Biochemist: The target is a DUF6314 domain-containing protein from Pseudomonadota.

Target sequence: MFKNLLGSWYLKKKISNGFLGEGLVYLKSKKLNNFHYEEKSLIHKKGNGNTISGYQQFDIIENKNFIKFYFLLGDKKNKIYQKFNNNFKENLISWYFCKKDTYKTYLKVINNNLFKIDHLITGPNKRILIQNTYFRSCKNN

Starting binder sequence: MSKEKKKEVKKLMKEFLKEFGVKDYKLKFEEEDGGEKLVVEMTPEEADYLPPFGPISAKSKDEEN

Modelled complex:
Amino acid sequence: MFKNLLGSWYLKKKISNGFLGEGLVYLKSKKLNNFHYEEKSLIHKKGNGNTISGYQQFDIIENKNFIKFYFLLGDKKNKIYQKFNNNFKENLISWYFCKKDTYKTYLKVINNNLFKIDHLITGPNKRILIQNTYFRSCKNN
Amino acid sequence: MSKEKKKEVKKLMKEFLKEFGVKDYKLKFEEEDGGEKLVVEMTPEEADYLPPFGPISAKSKDEEN
């Protein structure tokens, strides 16, 4: 899966309650079945000219059985964020539990130029949907 | 940065953090070349609410276009 997704990506984010974002994502191979995900993103709310900047990195380990995203930043470095069972499904789902919150993550590869990662975060007083769509970046021009 | 723009940047960050349920944080402006950025200080436990975004900051856009 991820060997076909290497390179640069334009990211569009849609976040519930009117937050929108865009970003640049780079996926590279570190070695066989080991990939590096790097994201730089800007988040804003319609009608507000100010931006929030995010920066995230993951190591991705993929084999025939699973896809694992490992945190690379902060106190959780080298802990698993998400684990998908790689059982020949087109749409992969994983759950991450943190305190009273559940992070349900959807991974869908449409083709080599388009994939999606969505997060549904639910807790006692929250329900947030983050929809990420990745478009392969054109480097020419 | 003007007092009014600092208020706007703080408001945006507070709305964002409220959406994700982050409660214990401090907002602080730090200087950089040519301007200021709003930095969020939070415990590792509060940062657990933001795995999809990683570390975050905010800036005012003084310049149009």

Structural biologist: Every structure and binding effect we discuss is predicted by computation, not measured in a laboratory.

Biochemist: The first candidate puts F16V and K59S into the binder. Is it better, worse or a tie?

Structural biologist: Far worse, by prediction. In the starting binder, Phe16 on helix 1 rests against the target's Phe19, Ile43 and Ile52, while Lys59 on strand 3 pairs its backbone with target Thr51. The candidate cannot be placed reliably on the target, so there are no new contacts to compare. The starting design stays as our template, the best design so far.

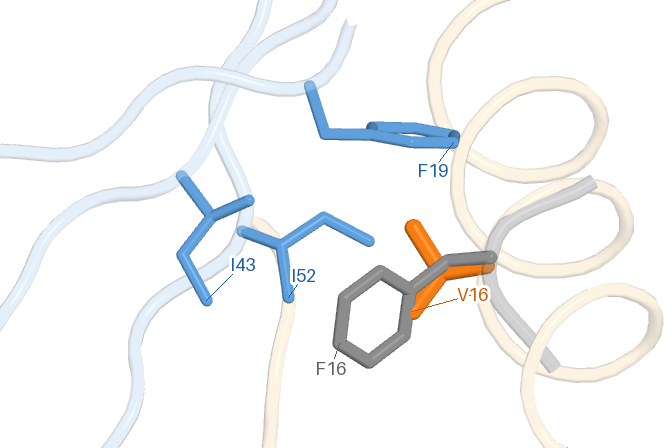
F16V near target Phe19, Ile43 and Ile52, with the old side chain in gray, the new one in orange and target residues in blue. Here and below, any dashes link polar atoms that lie close in one sampled model; the text goes by what most predictions agree on, which may be fewer bonds.

Biochemist: Do E15W and A58H weaken or strengthen the association?

Structural biologist: Neither, as modelled. Binder position 15 trades a salt bridge with target Lys45 for packing against it. Position 58 trades contact with target Ile52 for a hydrogen bond to the backbone of target Thr51, and the neighboring backbone bond from binder Lys59 disappears. Gains and losses may cancel, and neither mutation is kept.

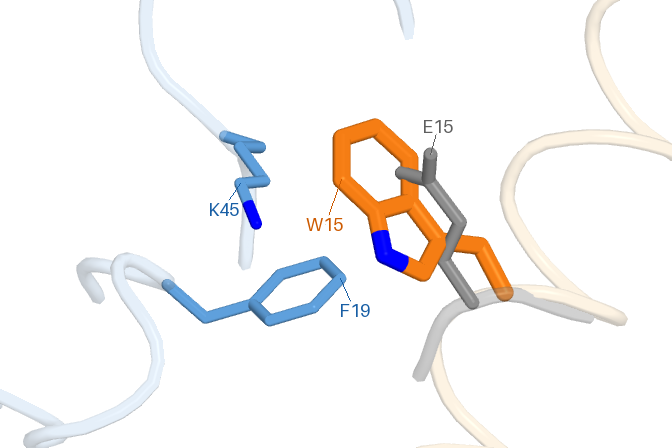
E15W beside target Phe19 and Lys45.

Biochemist: Is S57T likely to harm binding?

Structural biologist: No, it is predicted to be neutral. This strand position pairs with target Ser53 through the backbone, which serine and threonine can both do. The template keeps serine.

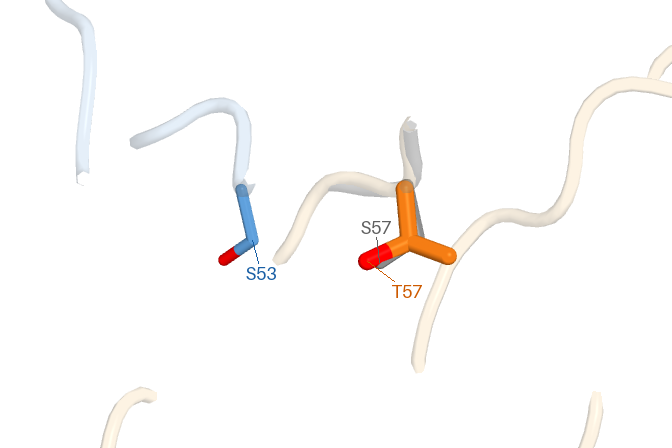
S57T opposite target Ser53.

Biochemist: How would you rate F16A with E19D?

Structural biologist: Worse in the prediction, so both are dropped. Binder Ala16 still reaches target Phe19 but loses Ile43 and Ile52. The shorter binder Asp19 keeps the hydrogen bond to target Asn17 but loses Ile128. Helix 1 probably covers too little hydrophobic surface, though either mutation could be responsible.

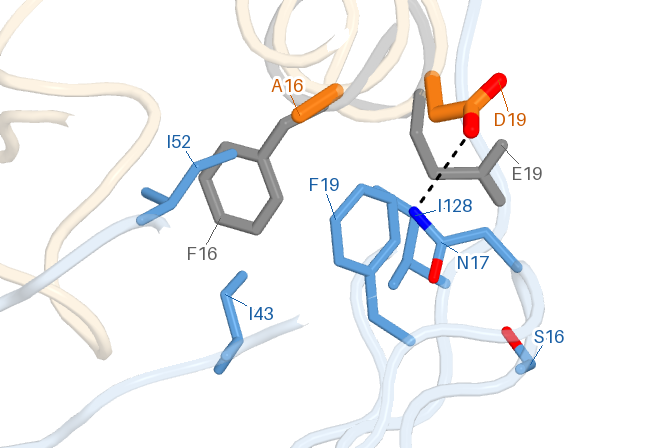
E19D and F16A with target Asn17, Phe19, Ile43, Ile52 and Ile128.

Biochemist: Does F20N loosen or tighten the association?

Structural biologist: It is predicted to loosen it. Binder Phe20, on helix 1, lies against the target's Ile121, Ile128 and Ile130. Asparagine preserves the backbone hydrogen bond to target Lys126, but of those isoleucines it reaches only Ile128. A small polar amide seems a poor cover for this greasy patch, so phenylalanine stays.

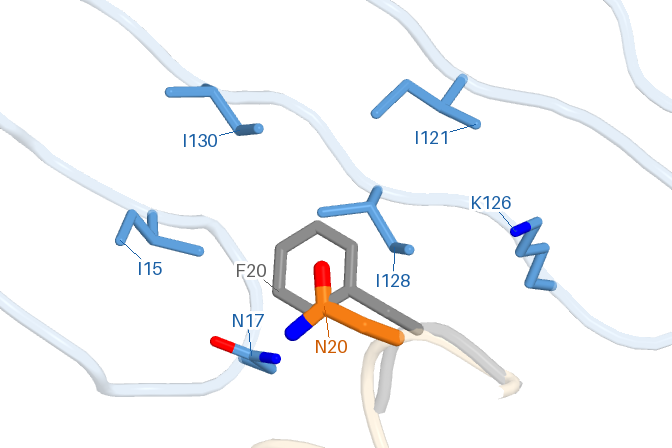
F20N among target Ile121, Lys126, Ile128 and Ile130.

Biochemist: Would E45Y with K59S be harmful?

Structural biologist: No, the expected effect is neutral, and the template is unchanged. Binder Tyr45, on helix 2, keeps the backbone hydrogen bond to target Lys99 and adds packing there, while binder Ser59 still pairs with target Thr51. Since K59S is tolerated here, F16V is the likelier cause of the first candidate's trouble.

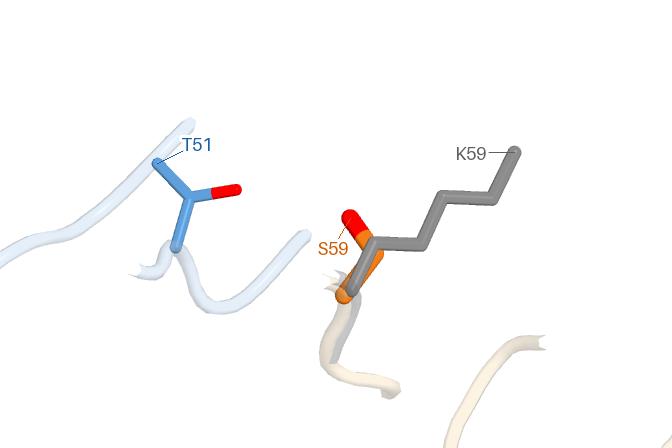
K59S next to target Thr51.

Biochemist: Better, worse or a tie for S57V with K59R?

Structural biologist: A predicted tie. Both binder positions hold their backbone pairing, with target Ser53 and Thr51 respectively, and the arginine adds a hydrogen bond to that serine. The extra bond brings no clear benefit in this combination, so neither mutation carries forward.

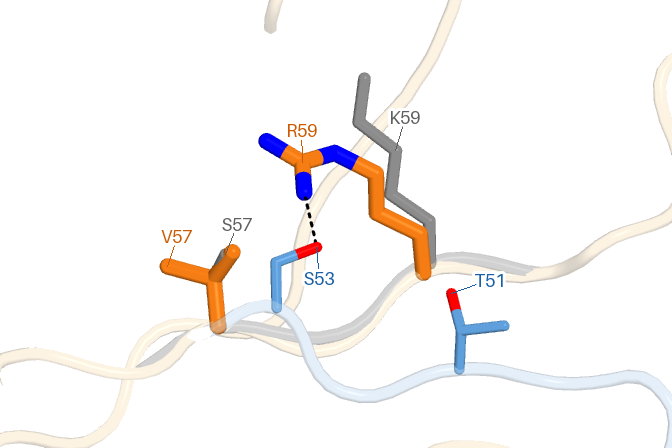
S57V and K59R alongside target Thr51 and Ser53.

Biochemist: Do P51A and E64Q weaken or strengthen binding?

Structural biologist: They strengthen predicted binding. On helix 2, binder Ala51 keeps proline's backbone hydrogen bond to target Gln56 and its packing with Phe71 and Tyr81, but gives up Tyr103. In the binder's tail, Glu64 has no steady partner, whereas Gln64 hydrogen-bonds to target Thr51 and the backbone of Gly49. Anchoring the tail may help, but I cannot separate the two effects. Both mutations join the template.

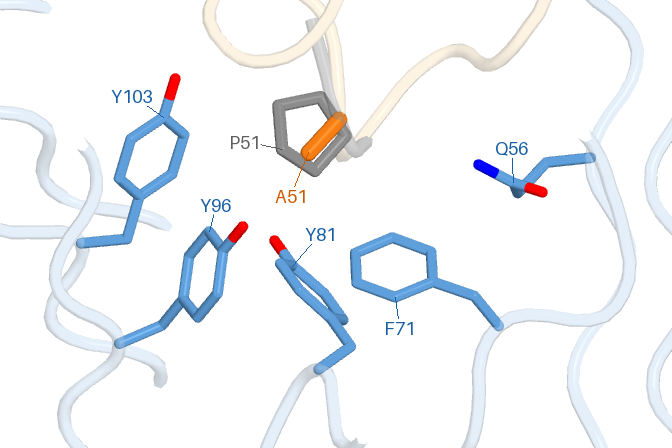
P51A with target Gln56, Phe71, Tyr81 and Tyr103.

Biochemist: Are L12F and M13G likely to hurt?

Structural biologist: No, they are computed to be neutral together. On helix 1, binder Phe12 retains leucine's contacts and also reaches the target's His44, Lys45 and Asn48. Binder Gly13 loses methionine's contact with target Ile52, and glycine generally destabilizes helices. One mutation may offset the other, and neither is adopted.

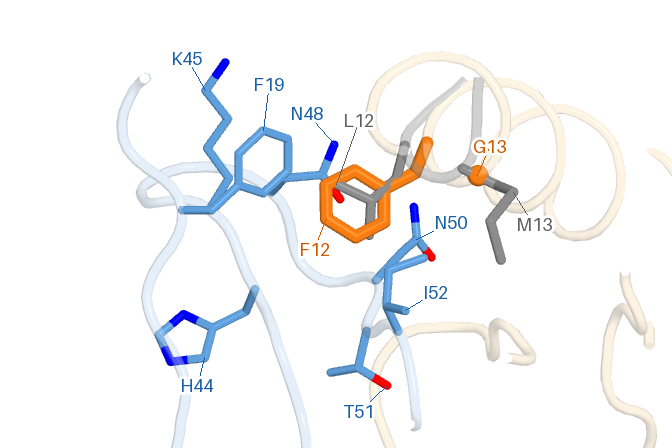
L12F and M13G near target His44, Lys45, Asn48 and Ile52.

Biochemist: What is the verdict on E46R with F53L?

Structural biologist: Worse, as predicted against the template, so we leave both behind. On helix 2, binder Glu46 forms a salt bridge with target Lys99, which the positive arginine cannot replace. Binder Leu53 still touches target Ile43 and Ile130, but lacks phenylalanine's contact with Ile15 and its backbone bond to Tyr55. Both the charge reversal and the smaller side chain could contribute.

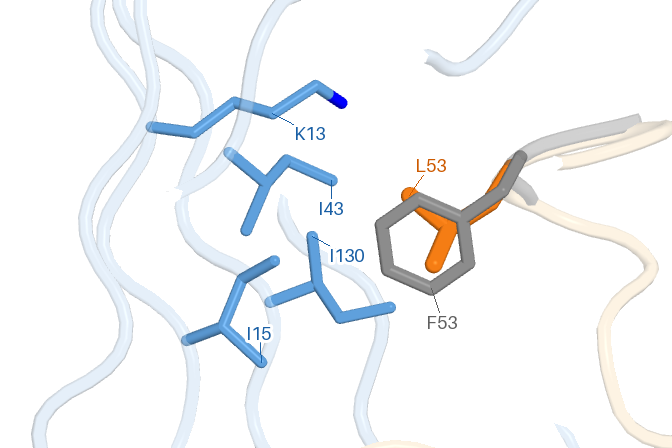
F53L amid target Lys13, Ile15, Ile43 and Ile130.

Biochemist: Is the association weaker or stronger with P52M and A58S?

Structural biologist: Much weaker in the model. Binder Pro52, on helix 2, nestles against the target's Tyr103, His119 and Ile130. Methionine loses that packing and makes only a backbone hydrogen bond to target Gln56. Binder Ser58 also loses alanine's contact with target Ile52. Compact nonpolar residues may fit these places best, and the template keeps them.

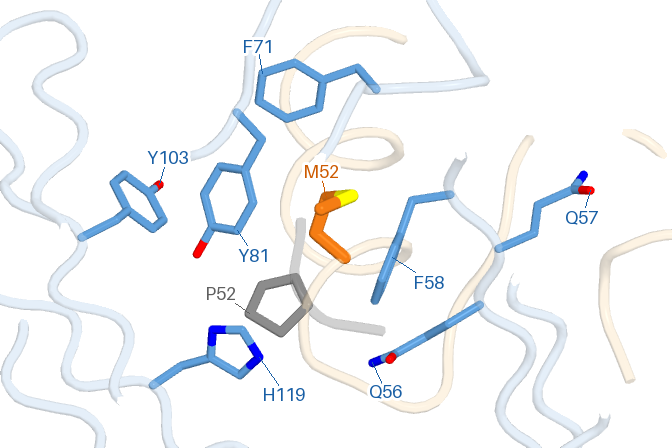
P52M with target Gln56, Tyr103 and His119.

Biochemist: Should we expect harm from E8K?

Structural biologist: No, the prediction is neutral. Binder Glu8 only grazes target Asn50, and lysine makes a backbone hydrogen bond with target Asn48. This part of helix 1 seems peripheral enough to tolerate a charge reversal. The mutation is not retained.

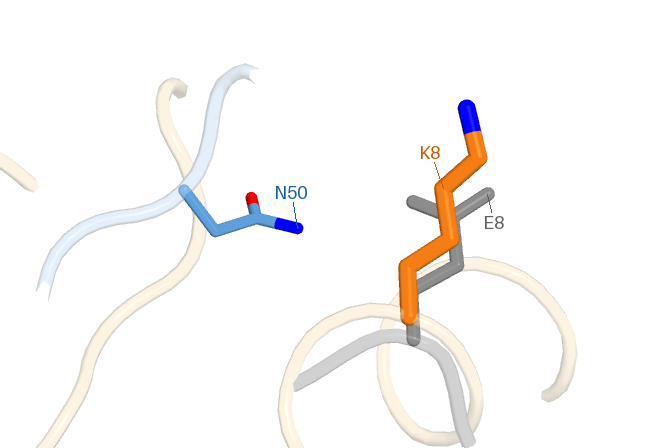
E8K near target Asn50.

Biochemist: Is D48I with S60Q better, worse or level?

Structural biologist: Worse, the prediction says, and the template stands. Binder Asp48, on helix 2, makes a salt bridge with target Lys76. Isoleucine gives that up while gaining contact with target Phe71 and Tyr96. Binder loop position 60 hardly meets target Asn50 either way, so I suspect the lost charge pair matters more than the added packing.

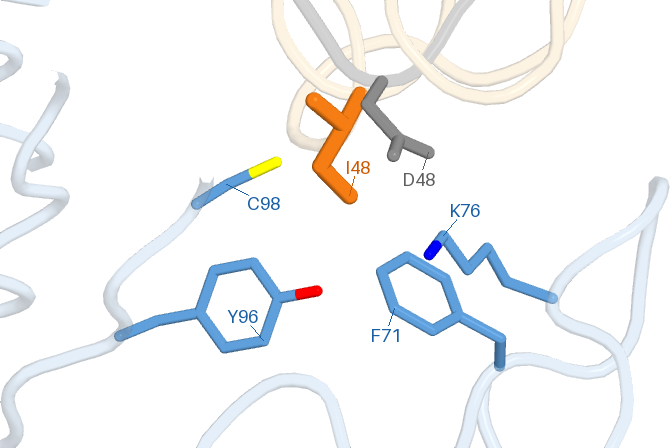
D48I beside target Phe71, Lys76, Tyr96 and Cys98.

Biochemist: Do E8N and F53W weaken or strengthen the interaction?

Structural biologist: They are predicted to weaken it, and neither is kept. Binder position 8 still just brushes target Asn50. Binder Trp53 keeps phenylalanine's packing and adds target Lys13, but loses the backbone bond to Tyr55, while binder Ile56 comes away from target Ile52 and Ser53. The larger ring may disturb the neighboring strand pairing.

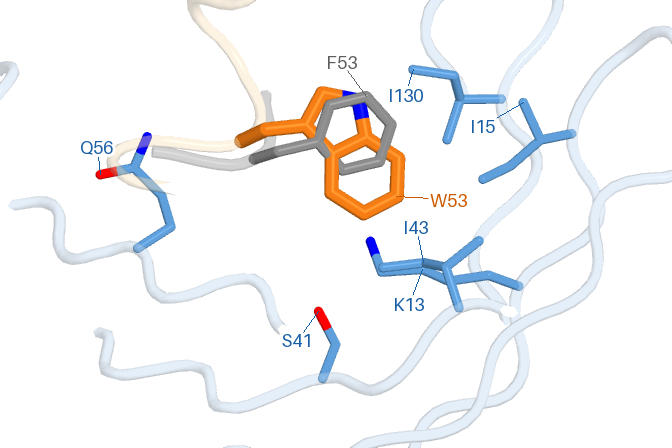
F53W among target Lys13, Ile15, Ile43 and Ile130.

Biochemist: Is E19L likely to be harmful?

Structural biologist: No, it is predicted to be beneficial. In the current template, binder Glu19 packs only against target Asn17. Leucine keeps that contact and adds the target's Ser16, Phe19 and Ile128. It plausibly extends the hydrophobic face of helix 1, alongside binder Phe16 and Phe20, without the cost of burying a charge. E19L enters the template.

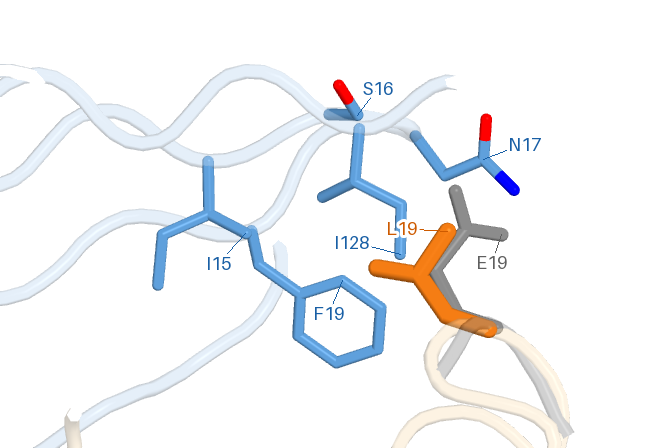
E19L with target Ser16, Asn17, Phe19 and Ile128.

Biochemist: Where do P44Y and P52A stand against that template?

Structural biologist: They are computed to be worse and are set aside. Binder position 44 touches target Asp75 with either residue. Binder Ala52 leaves the target's Tyr103, His119 and Ile130 for Phe71. Nearby, binder Phe53 loses some packing and binder Pro55 loses its backbone bond to target Tyr55. Proline at 52 may hold this segment in shape, although it is not changed alone.

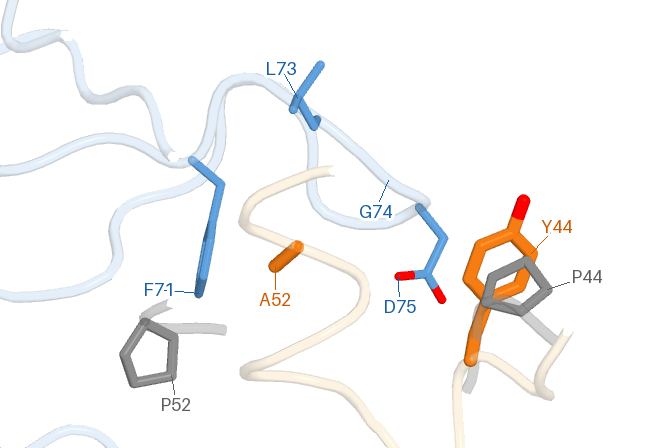
P52A and P44Y near target Phe71, Leu73 and Asp75, with the old binder laid onto the new pose.

Biochemist: Do D48E and P55K make binding weaker or stronger?

Structural biologist: Neither, by prediction, so the template holds. Binder Glu48 preserves the salt bridge with target Lys76 and adds a hydrogen bond to Tyr96. Binder Lys55, in a loop, keeps the backbone bond to target Tyr55. That fits the idea that charge matters more than exact length at binder position 48.

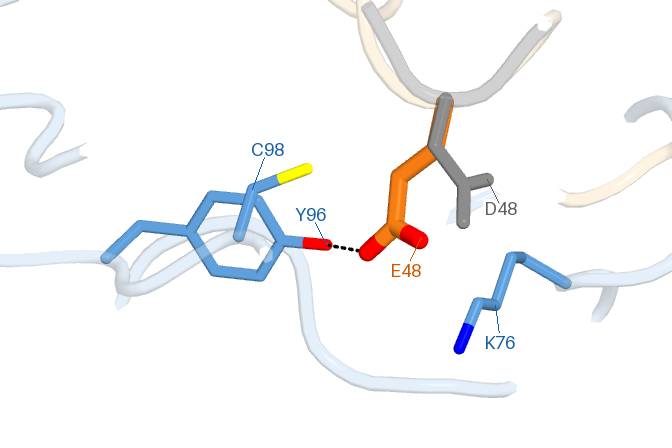
D48E next to target Lys76, Tyr96 and Cys98.

Biochemist: Would M13I with F16I damage binding?

Structural biologist: Yes, the predicted damage is large, and both are discarded. Binder position 13 still touches target Ile52. Binder Ile16 keeps target Phe19 and Ile52 but loses Ile43, and binder Leu19 slips off target Ser16. Those modest changes do not fully explain so large a drop. Isoleucine's branching close to the backbone may fit this helix poorly.

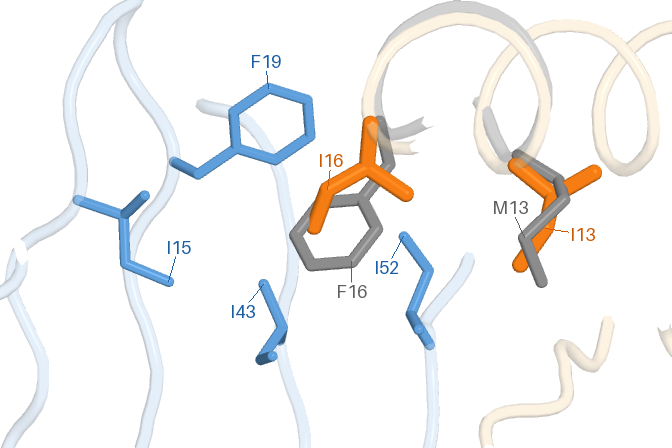
F16I and M13I with target Ile15, Phe19, Ile43 and Ile52.

Biochemist: And S57T with K59R: better, worse or a tie?

Structural biologist: Better in the prediction, so both are adopted. The backbone pairing with target Ser53 and Thr51 persists, and binder Arg59 adds a hydrogen bond to that serine. Threonine suits strands and may support the arrangement. Yet on the starting template, S57T alone ties, as does K59R with S57V, so the gain may depend on this pairing or on the intervening mutations.

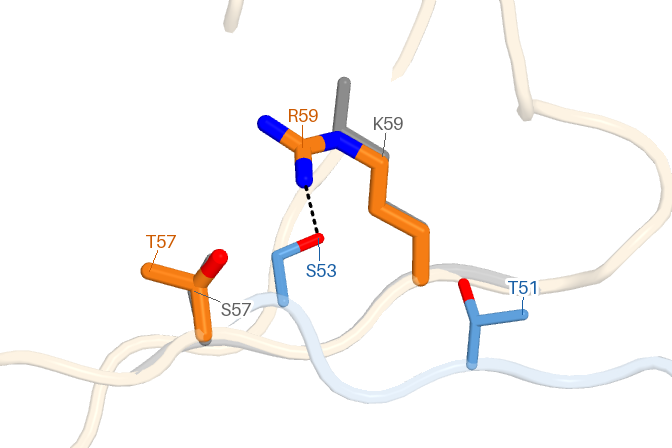
S57T and K59R opposite target Thr51 and Ser53.

Biochemist: Which design is best overall?

Structural biologist: The one carrying E19L, P51A, S57T, K59R and E64Q. It is predicted to be far better than the starting binder, with a confidently modelled interface.

Final binder sequence: MSKEKKKEVKKLMKEFLKLFGVKDYKLKFEEEDGGEKLVVEMTPEEADYLAPFGPITARSKDEQN

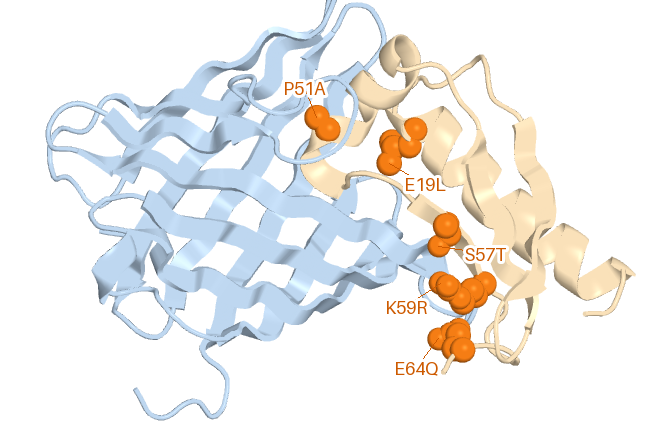
The whole final complex, with the target in pale blue, the binder in pale orange and side chains that differ from the start as orange spheres.

Biochemist: So what does this target want from a binder?

Structural biologist: The predictions favor a hydrophobic face on helix 1, with binder Phe16, Leu19 and Phe20 covering target Phe19 and the surrounding isoleucines. On helix 2, they favor compact Pro52 against target Tyr103 and His119, phenylalanine at 53 against target Ile15, Ile43 and Ile130, and an acidic residue at 48 facing target Lys76.

They also favor a binder strand paired with target Thr51 and Ser53. Its backbone bonds tolerate several side chains, with binder Thr57 and Arg59 preferred as a pair. Binder Ala51 and Gln64 likewise have support only together.

The predictions argue against a small polar residue at binder position 20. With less certainty, because those mutations come in pairs, they also argue against removing the aromatic ring at 16, replacing proline at 52, shrinking or enlarging the side chain at 53, or trading the charge at 48 for hydrophobic contact.